Engineer: The target is an ATPase BadF/BadG/BcrA/BcrD type domain-containing protein.

Target sequence: MIVITDGGSTKCDWIALNDQGEQLFKSRTRGLNPAILSSDDLQSRIFESEELVKHKNEIKTIHFYGAGCGTEKPRLALEVILQTYFSNADVVVKEDTAAAVYAAVGDEPGVVCILGTGSNCCYSDGEEIHQRVKSLGYTLMDEASGNWYGKQLIRDYYFKNMPEPLMEEFANSYDMNDDFIKFNLYKQPNPNAYLASHAEFIFQHLEENYIKKLLRRGLRKFSRNMILQFREEIKSHQVHFVGSIAHFAEHRIKQVAIEYDYEVGNIVRRPIEGLVEYHKNKLKA

Starting minibinder: RSETLDLIEEKFLEELEGITPDELEDVYEFMVNTQRTQHDKLQRQLAAVRAGNGDGKMTAEEIELEIIQLGELFAELFEEFAATRAEVLAQ

The predicted pose of the binder on its target:
Amino acid sequence: MIVITDGGSTKCDWIALNDQGEQLFKSRTRGLNPAILSSDDLQSRIFESEELVKHKNEIKTIHFYGAGCGTEKPRLALEVILQTYFSNADVVVKEDTAAAVYAAVGDEPGVVCILGTGSNCCYSDGEEIHQRVKSLGYTLMDEASGNWYGKQLIRDYYFKNMPEPLMEEFANSYDMNDDFIKFNLYKQPNPNAYLASHAEFIFQHLEENYIKKLLRRGLRKFSRNMILQFREEIKSHQVHFVGSIAHFAEHRIKQVAIEYDYEVGNIVRRPIEGLVEYHKNKLKA
Amino acid sequence: RSETLDLIEEKFLEELEGITPDELEDVYEFMVNTQRTQHDKLQRQLAAVRAGNGDGKMTAEEIELEIIQLGELFAELFEEFAATRAEVLAQ
Repeated sequence: MIVITDGGSTKCDWIALNDQGEQLFKSRTRGLNPAILSSDDLQSRIFESEELVKHKNEIKTIHFYGAGCGTEKPRLALEVILQTYFSNADVVVKEDTAAAVYAAVGDEPGVVCILGTGSNCCYSDGEEIHQRVKSLGYTLMDEASGNWYGKQLIRDYYFKNMPEPLMEEFANSYDMNDDFIKFNLYKQPNPNAYLASHAEFIFQHLEENYIKKLLRRGLRKFSRNMILQFREEIKSHQVHFVGSIAHFAEHRIKQVAIEYDYEVGNIVRRPIEGLVEYHKNKLKA
Repeated sequence: RSETLDLIEEKFLEELEGITPDELEDVYEFMVNTQRTQHDKLQRQLAAVRAGNGDGKMTAEEIELEIIQLGELFAELFEEFAATRAEVLAQ
């Protein structure tokens, strides 16, 4: 059986396929970020899955895509842990950017944008994935992502730049007490996820002109700062988008792409679904 | 009229709705840049088709019509901008 893994910061999803690409099981563990977790923590989290333990020796291939796997030493450490435990498996560990690339373009060349909790942009030539701007995270970057839009919504609420009917709805949906906001930003882990949780408001109000303008503002900044790093590549390649923001903002993406003269390609909501399809197609080849 | 011109029109009419004085300069720049970018793109496509290097998506006549329609669209959008600016600044 073949296992495909989407290793997020807090959760790790495992999908097992047979030789025909049919799903055998799903399992979920806690996050498996090798850049922050010890070898013992990684192993204990894997052992939490009864399905992985039960099928340990039947797994022949593992494609692990995860946070923290962009750095060589943590990536190799995780490979060793997986290979040691799943001794019959061929283990491949790649970073989450590779997941987005494979989900959006497969093995074809293209520019690929990630618009999820955070944001990023890369170019795949069909063999290697190239990044021209290192991600510095939500404090400095991540334009057009869930955390970036969440930040703008909270700011616009407090500065009274949000239309009053929307301000009322926003305050009914989220706790807008200043102490609560400060606590979640400065005293809790994962403030980026806290900010991004507010992006659901965008998806609920897509027809509001305030929301349309906000979406275009983020997408213009992302186009200018991230996509145009690949101004030569976009002359002959489409620009693909992956993530929940990309899914809900498709129409705004098309509007902004015209201004920056790039062609919009595939828009993929969830990388794991595209990854399953990518690996299914590899089995049929 | 092409889907591209419809998206342009829709976008800028949305930008003008409820526009504030602080937004006027940015929207004007977006309009100028969009017209320039699309005009330059269409001129390159026309030159390629005329040289026998087209991609087969549009004939020279279709590209020429699109260039005319782009100019007409932006003439209307700049008129709408000017009227909107006058209203906003009069308040």

Every structure and binding outcome here is computed rather than measured.

Is the binder predicted to improve with Glu14Arg, in its first helix?

Analyst: It appears not; predicted binding is far worse. The binder's Glu14 forms salt bridges with the target's Lys212, Arg216 and Arg252, plus a backbone hydrogen bond to Asn209. With arginine, the binder has no reliable placement on the target, probably because a positive side chain now faces a positive cluster. The starting design remains the current lead.

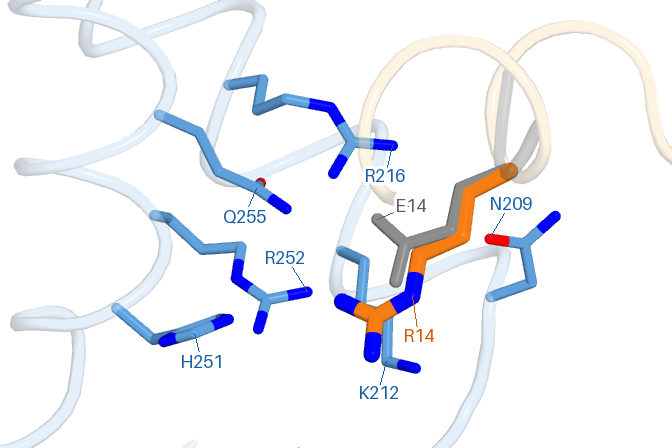
Glu14Arg overlaid on the earlier pose near target Lys212, Arg216 and Arg252, with the old side chain gray, the new one orange and target residues blue. In every panel, a dashed line is a polar contact in that particular model; the description keeps to bonds found in a majority of the models.

Engineer: Would you expect Lys57Tyr, in a loop, to loosen the binder's hold?

Analyst: No, the predicted hold is about the same. The binder's Lys57 pairs with target Glu263, while tyrosine finds no lasting contact. That suggests this salt bridge contributes little, as is common for charge pairs on flexible loops. The mutation is not kept.

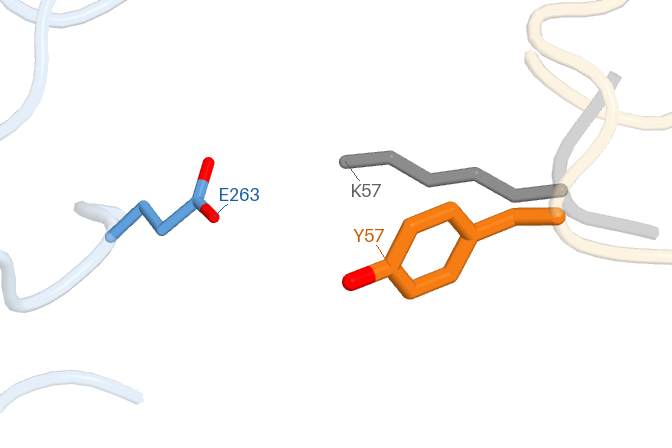
Lys57Tyr, shown with target Glu263.

Engineer: Would the loop variant Glu17Gln/Ile19Val hurt the modelled grip?

Analyst: No, binding is expected to hold steady. Binder position 17 keeps its backbone hydrogen bond to target Lys213 and adds another to Asn209, with no evident benefit. Position 19 only grazes that same lysine, as either isoleucine or valine. The current lead is unchanged.

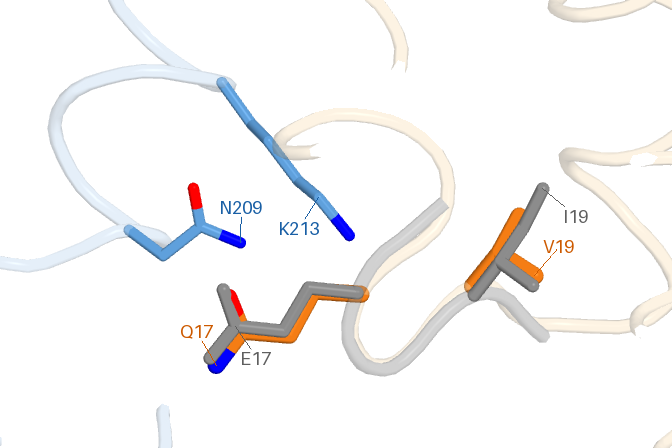
Glu17Gln/Ile19Val beside target Asn209 and Lys213.

Engineer: What about Leu7Val/Glu14Pro, both in the first helix? Worth it?

Analyst: Probably not; binding is predicted to fall sharply. In the current lead, Leu7 rests against target Ile258 and Glu14 engages the positive cluster, but the variant has no dependable bound arrangement. Proline removes the negative charge and tends to disrupt helices, while valine has less reach than leucine. Either could contribute, and neither is carried forward.

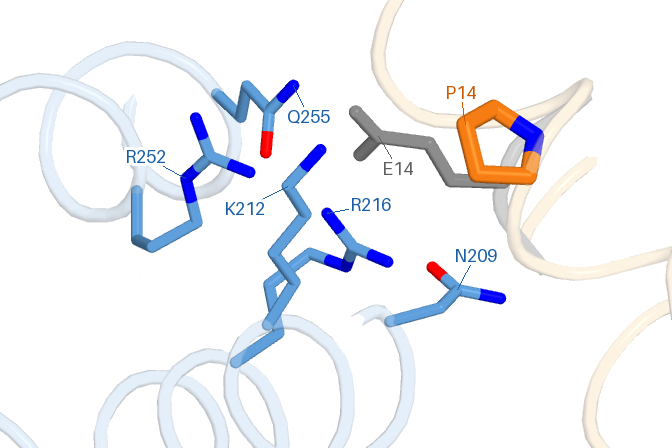
Glu14Pro overlaid on the earlier pose, with target Asn209, Lys212, Arg216 and Arg252.

Engineer: Is Ile19Val/Phe30Ile deleterious to predicted binding?

Analyst: No, it is predicted to be advantageous, and this variant becomes the current lead. The binder's Val19 still only brushes target Lys213. In the second helix, Ile30 lies against target Arg220 and Glu259, as phenylalanine does in the starting design. Elsewhere, binder Leu7 gains packing with target Gln255, and binder Lys11 with target Glu259. Smaller side chains may let the first helix settle more closely, though this trial isolates neither mutation.

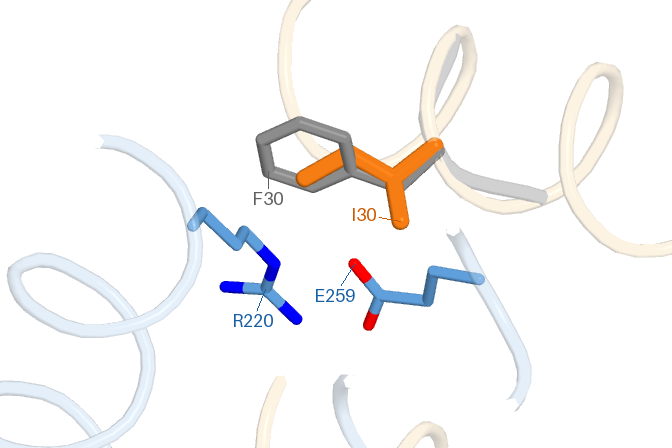
Phe30Ile next to target Arg220 and Glu259.

Engineer: Is modelled binding impaired by Thr34Gln/Lys41Pro, in the second helix?

Analyst: Yes, it is predicted to be impaired. The binder's Thr34 hardly reaches target Ile258 and Glu259, and glutamine does settle against the latter. But proline gives up Lys41's packing and salt bridge with target Asp261. Binder Leu7 also loses its packing with target Gln255, Lys11 its hydrogen bond to that residue's backbone, and Gln38 its packing with target Ile258. A helix distorted by proline could explain such scattered losses. The current lead stays.

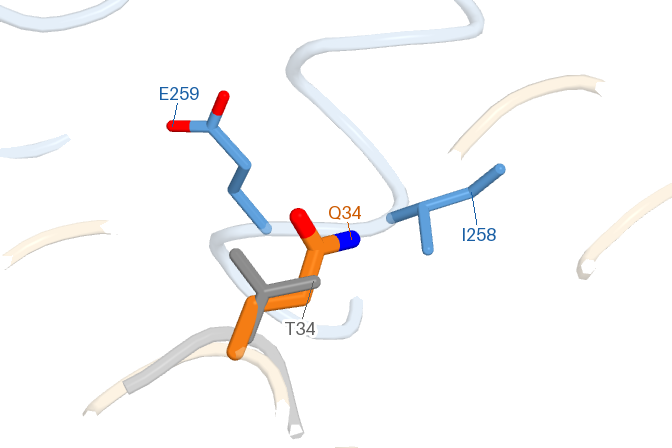
Thr34Gln alongside target Ile258 and Glu259.

Engineer: Is the binder improved by Glu14Asp/Ile30Leu?

Analyst: It appears not; computed binding worsens greatly, so the pair is dropped. The binder's Asp14 retains the links to target Asn209, Lys212 and Arg216 but loses Arg252, plausibly because aspartate is a carbon shorter. Binder Leu30 stays against target Glu259 but leaves Arg220. Binder Glu10 picks up a salt bridge to target Arg252, and binder Leu7 meets target His251, yet these do not compensate. Length and shape seem to matter even when charge is conserved, though either mutation could be responsible.

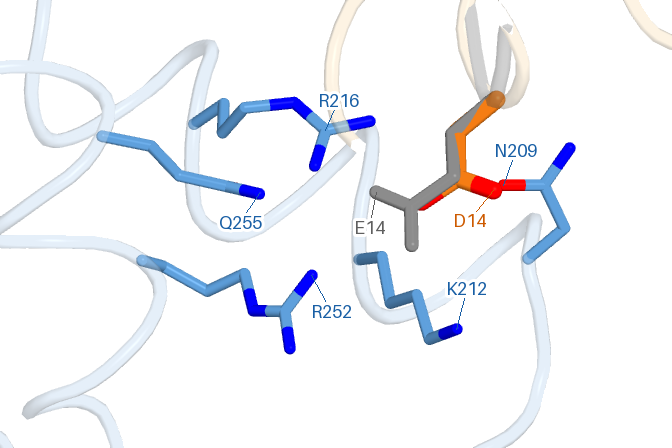
Glu14Asp among target Asn209, Lys212, Arg216 and Arg252.

Engineer: Would you expect Leu7Ser/Lys11Ser, in the first helix, to loosen the hold?

Analyst: No, the modelled hold is essentially unchanged. The binder's Leu7 sits against target Gln255 and Ile258. Its Lys11 lies along target Arg216, Gln255 and Glu259, with a hydrogen bond to the Gln255 backbone and a salt bridge to Glu259. The serines scarcely reach the target, and binder Ile30 also slips off Glu259. However, Lys11 puts a positive charge near target Arg220, so relief of that repulsion may offset the losses. The current lead stands.

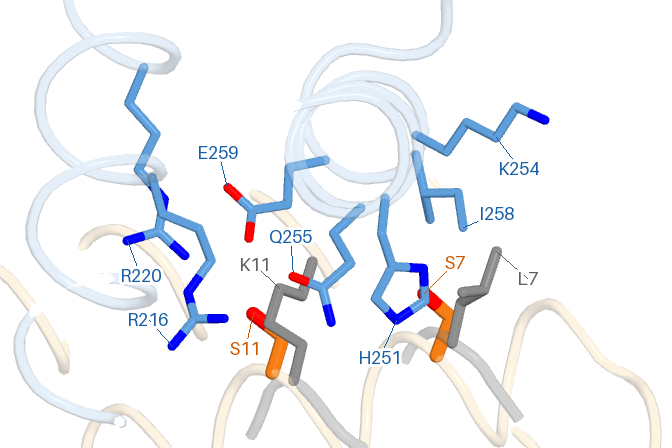
Leu7Ser/Lys11Ser facing target Arg216, Arg220, Gln255, Ile258 and Glu259.

Engineer: Would Thr4Ala/Glu17Gly hurt the predicted grip?

Analyst: Yes, it is expected to weaken binding, and it is not kept. Early in the binder's first helix, Thr4 leans on target Ile258, which alanine only skims. In the loop, Gly17 keeps the backbone hydrogen bond to target Lys213 and adds one to Asn209. Packing is also lost between binder Leu7 and target Gln255, and between binder Ile30 and target Glu259. Thinner cover over Ile258, a floppier loop, or both could be the cause.

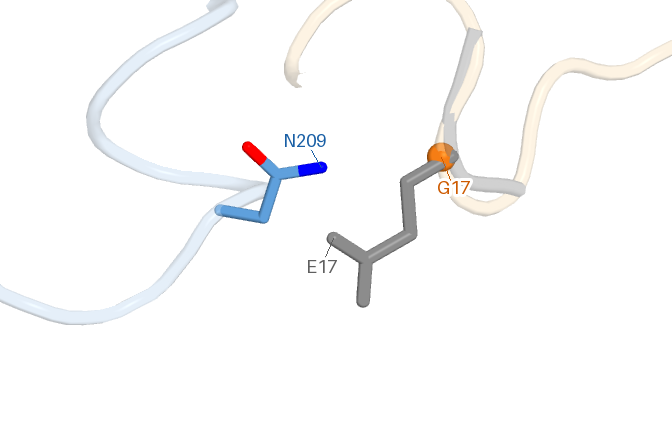
Glu17Gly near target Asn209.

Engineer: How about Gln38Asn, in the second helix? Is it worthwhile?

Analyst: Not for binding; no real change is expected. The shorter amide still hydrogen bonds to the backbone of target Ile258, although it no longer nestles against that residue, and binder Leu7 comes away from target Gln255. Those packing contacts appear dispensable here. The current lead keeps Gln38.

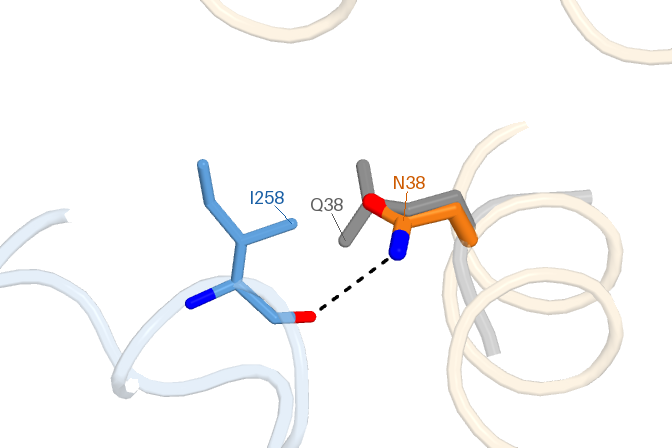
Gln38Asn beside target Ile258.

Engineer: Is Glu14Arg deleterious in the predictions when made on the current lead, with Val19 and Ile30 present?

Analyst: Yes, it is predicted to be severely deleterious, as on the starting design. Glutamate's salt bridges to target Lys212, Arg216 and Arg252 are impossible for arginine, and again no trustworthy pose emerges. Charge repulsion remains the likely reason, and Glu14 stays.

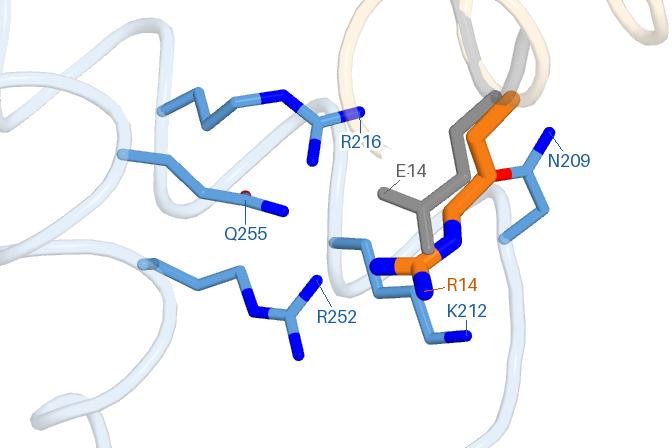
Glu14Arg superimposed on the current lead's pose, with target Asn209, Lys212, Arg216 and Arg252.

Engineer: Is computed binding impaired by Lys11Met?

Analyst: Not at all; it is predicted to be enhanced, and this variant becomes the current lead. Methionine preserves lysine's packing along target Arg216, Gln255 and Glu259. It gives up the hydrogen bond to the Gln255 backbone and the Glu259 salt bridge, but also removes the positive charge near target Arg220. The position seems to suit a long, neutral side chain. That fits the serine trial, where charge and packing disappear together for no net gain.

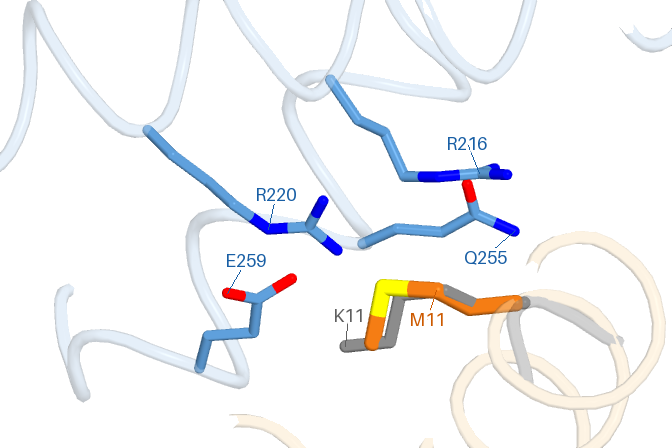
Lys11Met with target Arg216, Arg220, Gln255 and Glu259.

Engineer: Does Thr34Tyr/Arg44Lys, in the second helix, improve the binder?

Analyst: It appears not; predicted binding is much worse. Unlike threonine, the binder's Tyr34 presses against target Gln255, Ile258 and Glu259 and hydrogen bonds to the Gln255 backbone. Binder Thr37 also gains a hydrogen bond to the Glu259 backbone. But Lys44 does not maintain arginine's salt bridge to target Asp261, binder Met11 and Ile30 lose their packing with target Glu259, and binder Gln38 loses its hydrogen bond to target Ile258. The ring may displace its neighbors, or the lost bridge may be costly. Neither mutation is adopted.

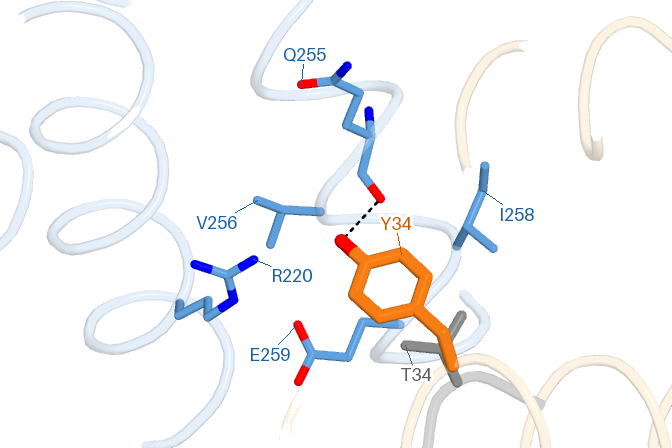
Thr34Tyr amid target Gln255, Ile258 and Glu259.

Engineer: Would you expect Leu7Ser/Val19Tyr to loosen the hold?

Analyst: Yes, the predicted hold loosens greatly, so the current lead stays. The binder's Ser7 gives up leucine's packing with target Gln255 and Ile258, while Tyr19, like valine, only grazes target Lys213. Binder Thr4 leaves target Ile258, and binder Glu10 loses its hydrogen bonds to target His251 and Gln255. Meanwhile, binder Asn33, Thr34 and Thr37 gain contacts with target Glu259, suggesting a tilt toward the second helix. Leu7Ser is tolerated alongside Lys11Ser in an earlier trial, so it cannot simply take the blame.

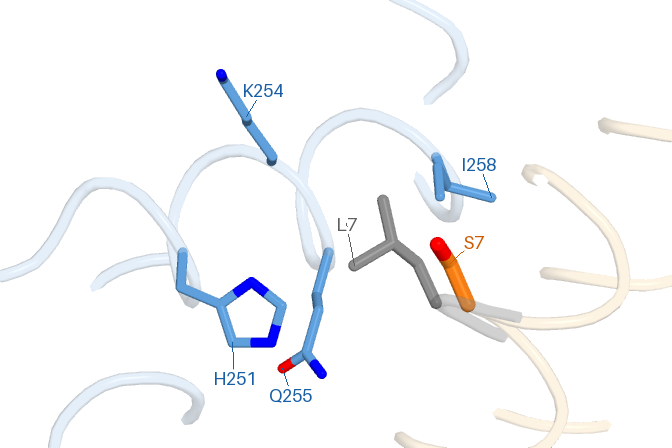
Leu7Ser opposite target His251, Lys254, Gln255 and Ile258.

Engineer: Which design is best overall?

Analyst: The one carrying Lys11Met/Ile19Val/Phe30Ile. It is predicted to bind far better than the start, with a confidently modelled interface.

Final sequence: RSETLDLIEEMFLEELEGVTPDELEDVYEIMVNTQRTQHDKLQRQLAAVRAGNGDGKMTAEEIELEIIQLGELFAELFEEFAATRAEVLAQ

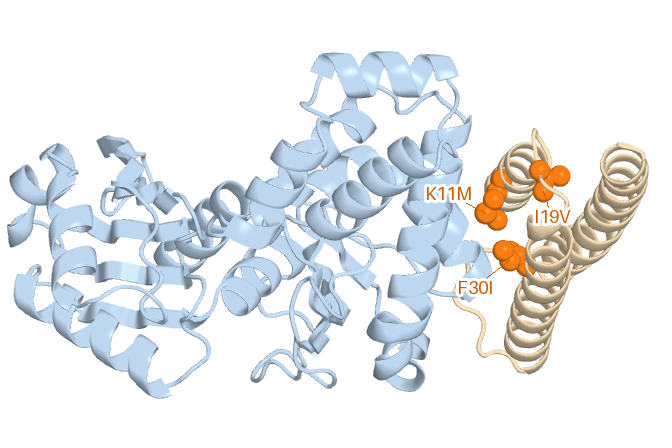
The final complex, with the target pale blue, the binder pale orange and the Lys11Met/Ile19Val/Phe30Ile side chains as orange spheres.

Engineer: What does this target want from a binder?

Analyst: The predictions favor acidic side chains facing its positive patch: above all binder Glu14, which reaches target Lys212, Arg216 and Arg252, with binder Glu15 bridging to Arg216 and Arg220. At binder position 11 they favor long, uncharged methionine, and at 30 isoleucine, together with valine at 19.

In the favored model, binder Thr4, Leu7 and Ile8 cover target Ile258 with largely nonpolar surface, while an amide at 38 bonds to its backbone. Binder Glu10 hydrogen bonds to target His251 and Gln255, and the binder's positive Lys41 and Arg44 pair with target Asp261. Most of these supporting positions are not tested individually.

The clearest thing to avoid is a positive charge at binder position 14. From paired mutations, and so less certainly, the predictions also disfavor aspartate at 14, proline in the contacting helices, alanine at 4 with glycine at 17, and bulky rings at 19 or 34. They reward matched charge and close fit more consistently than added contacts.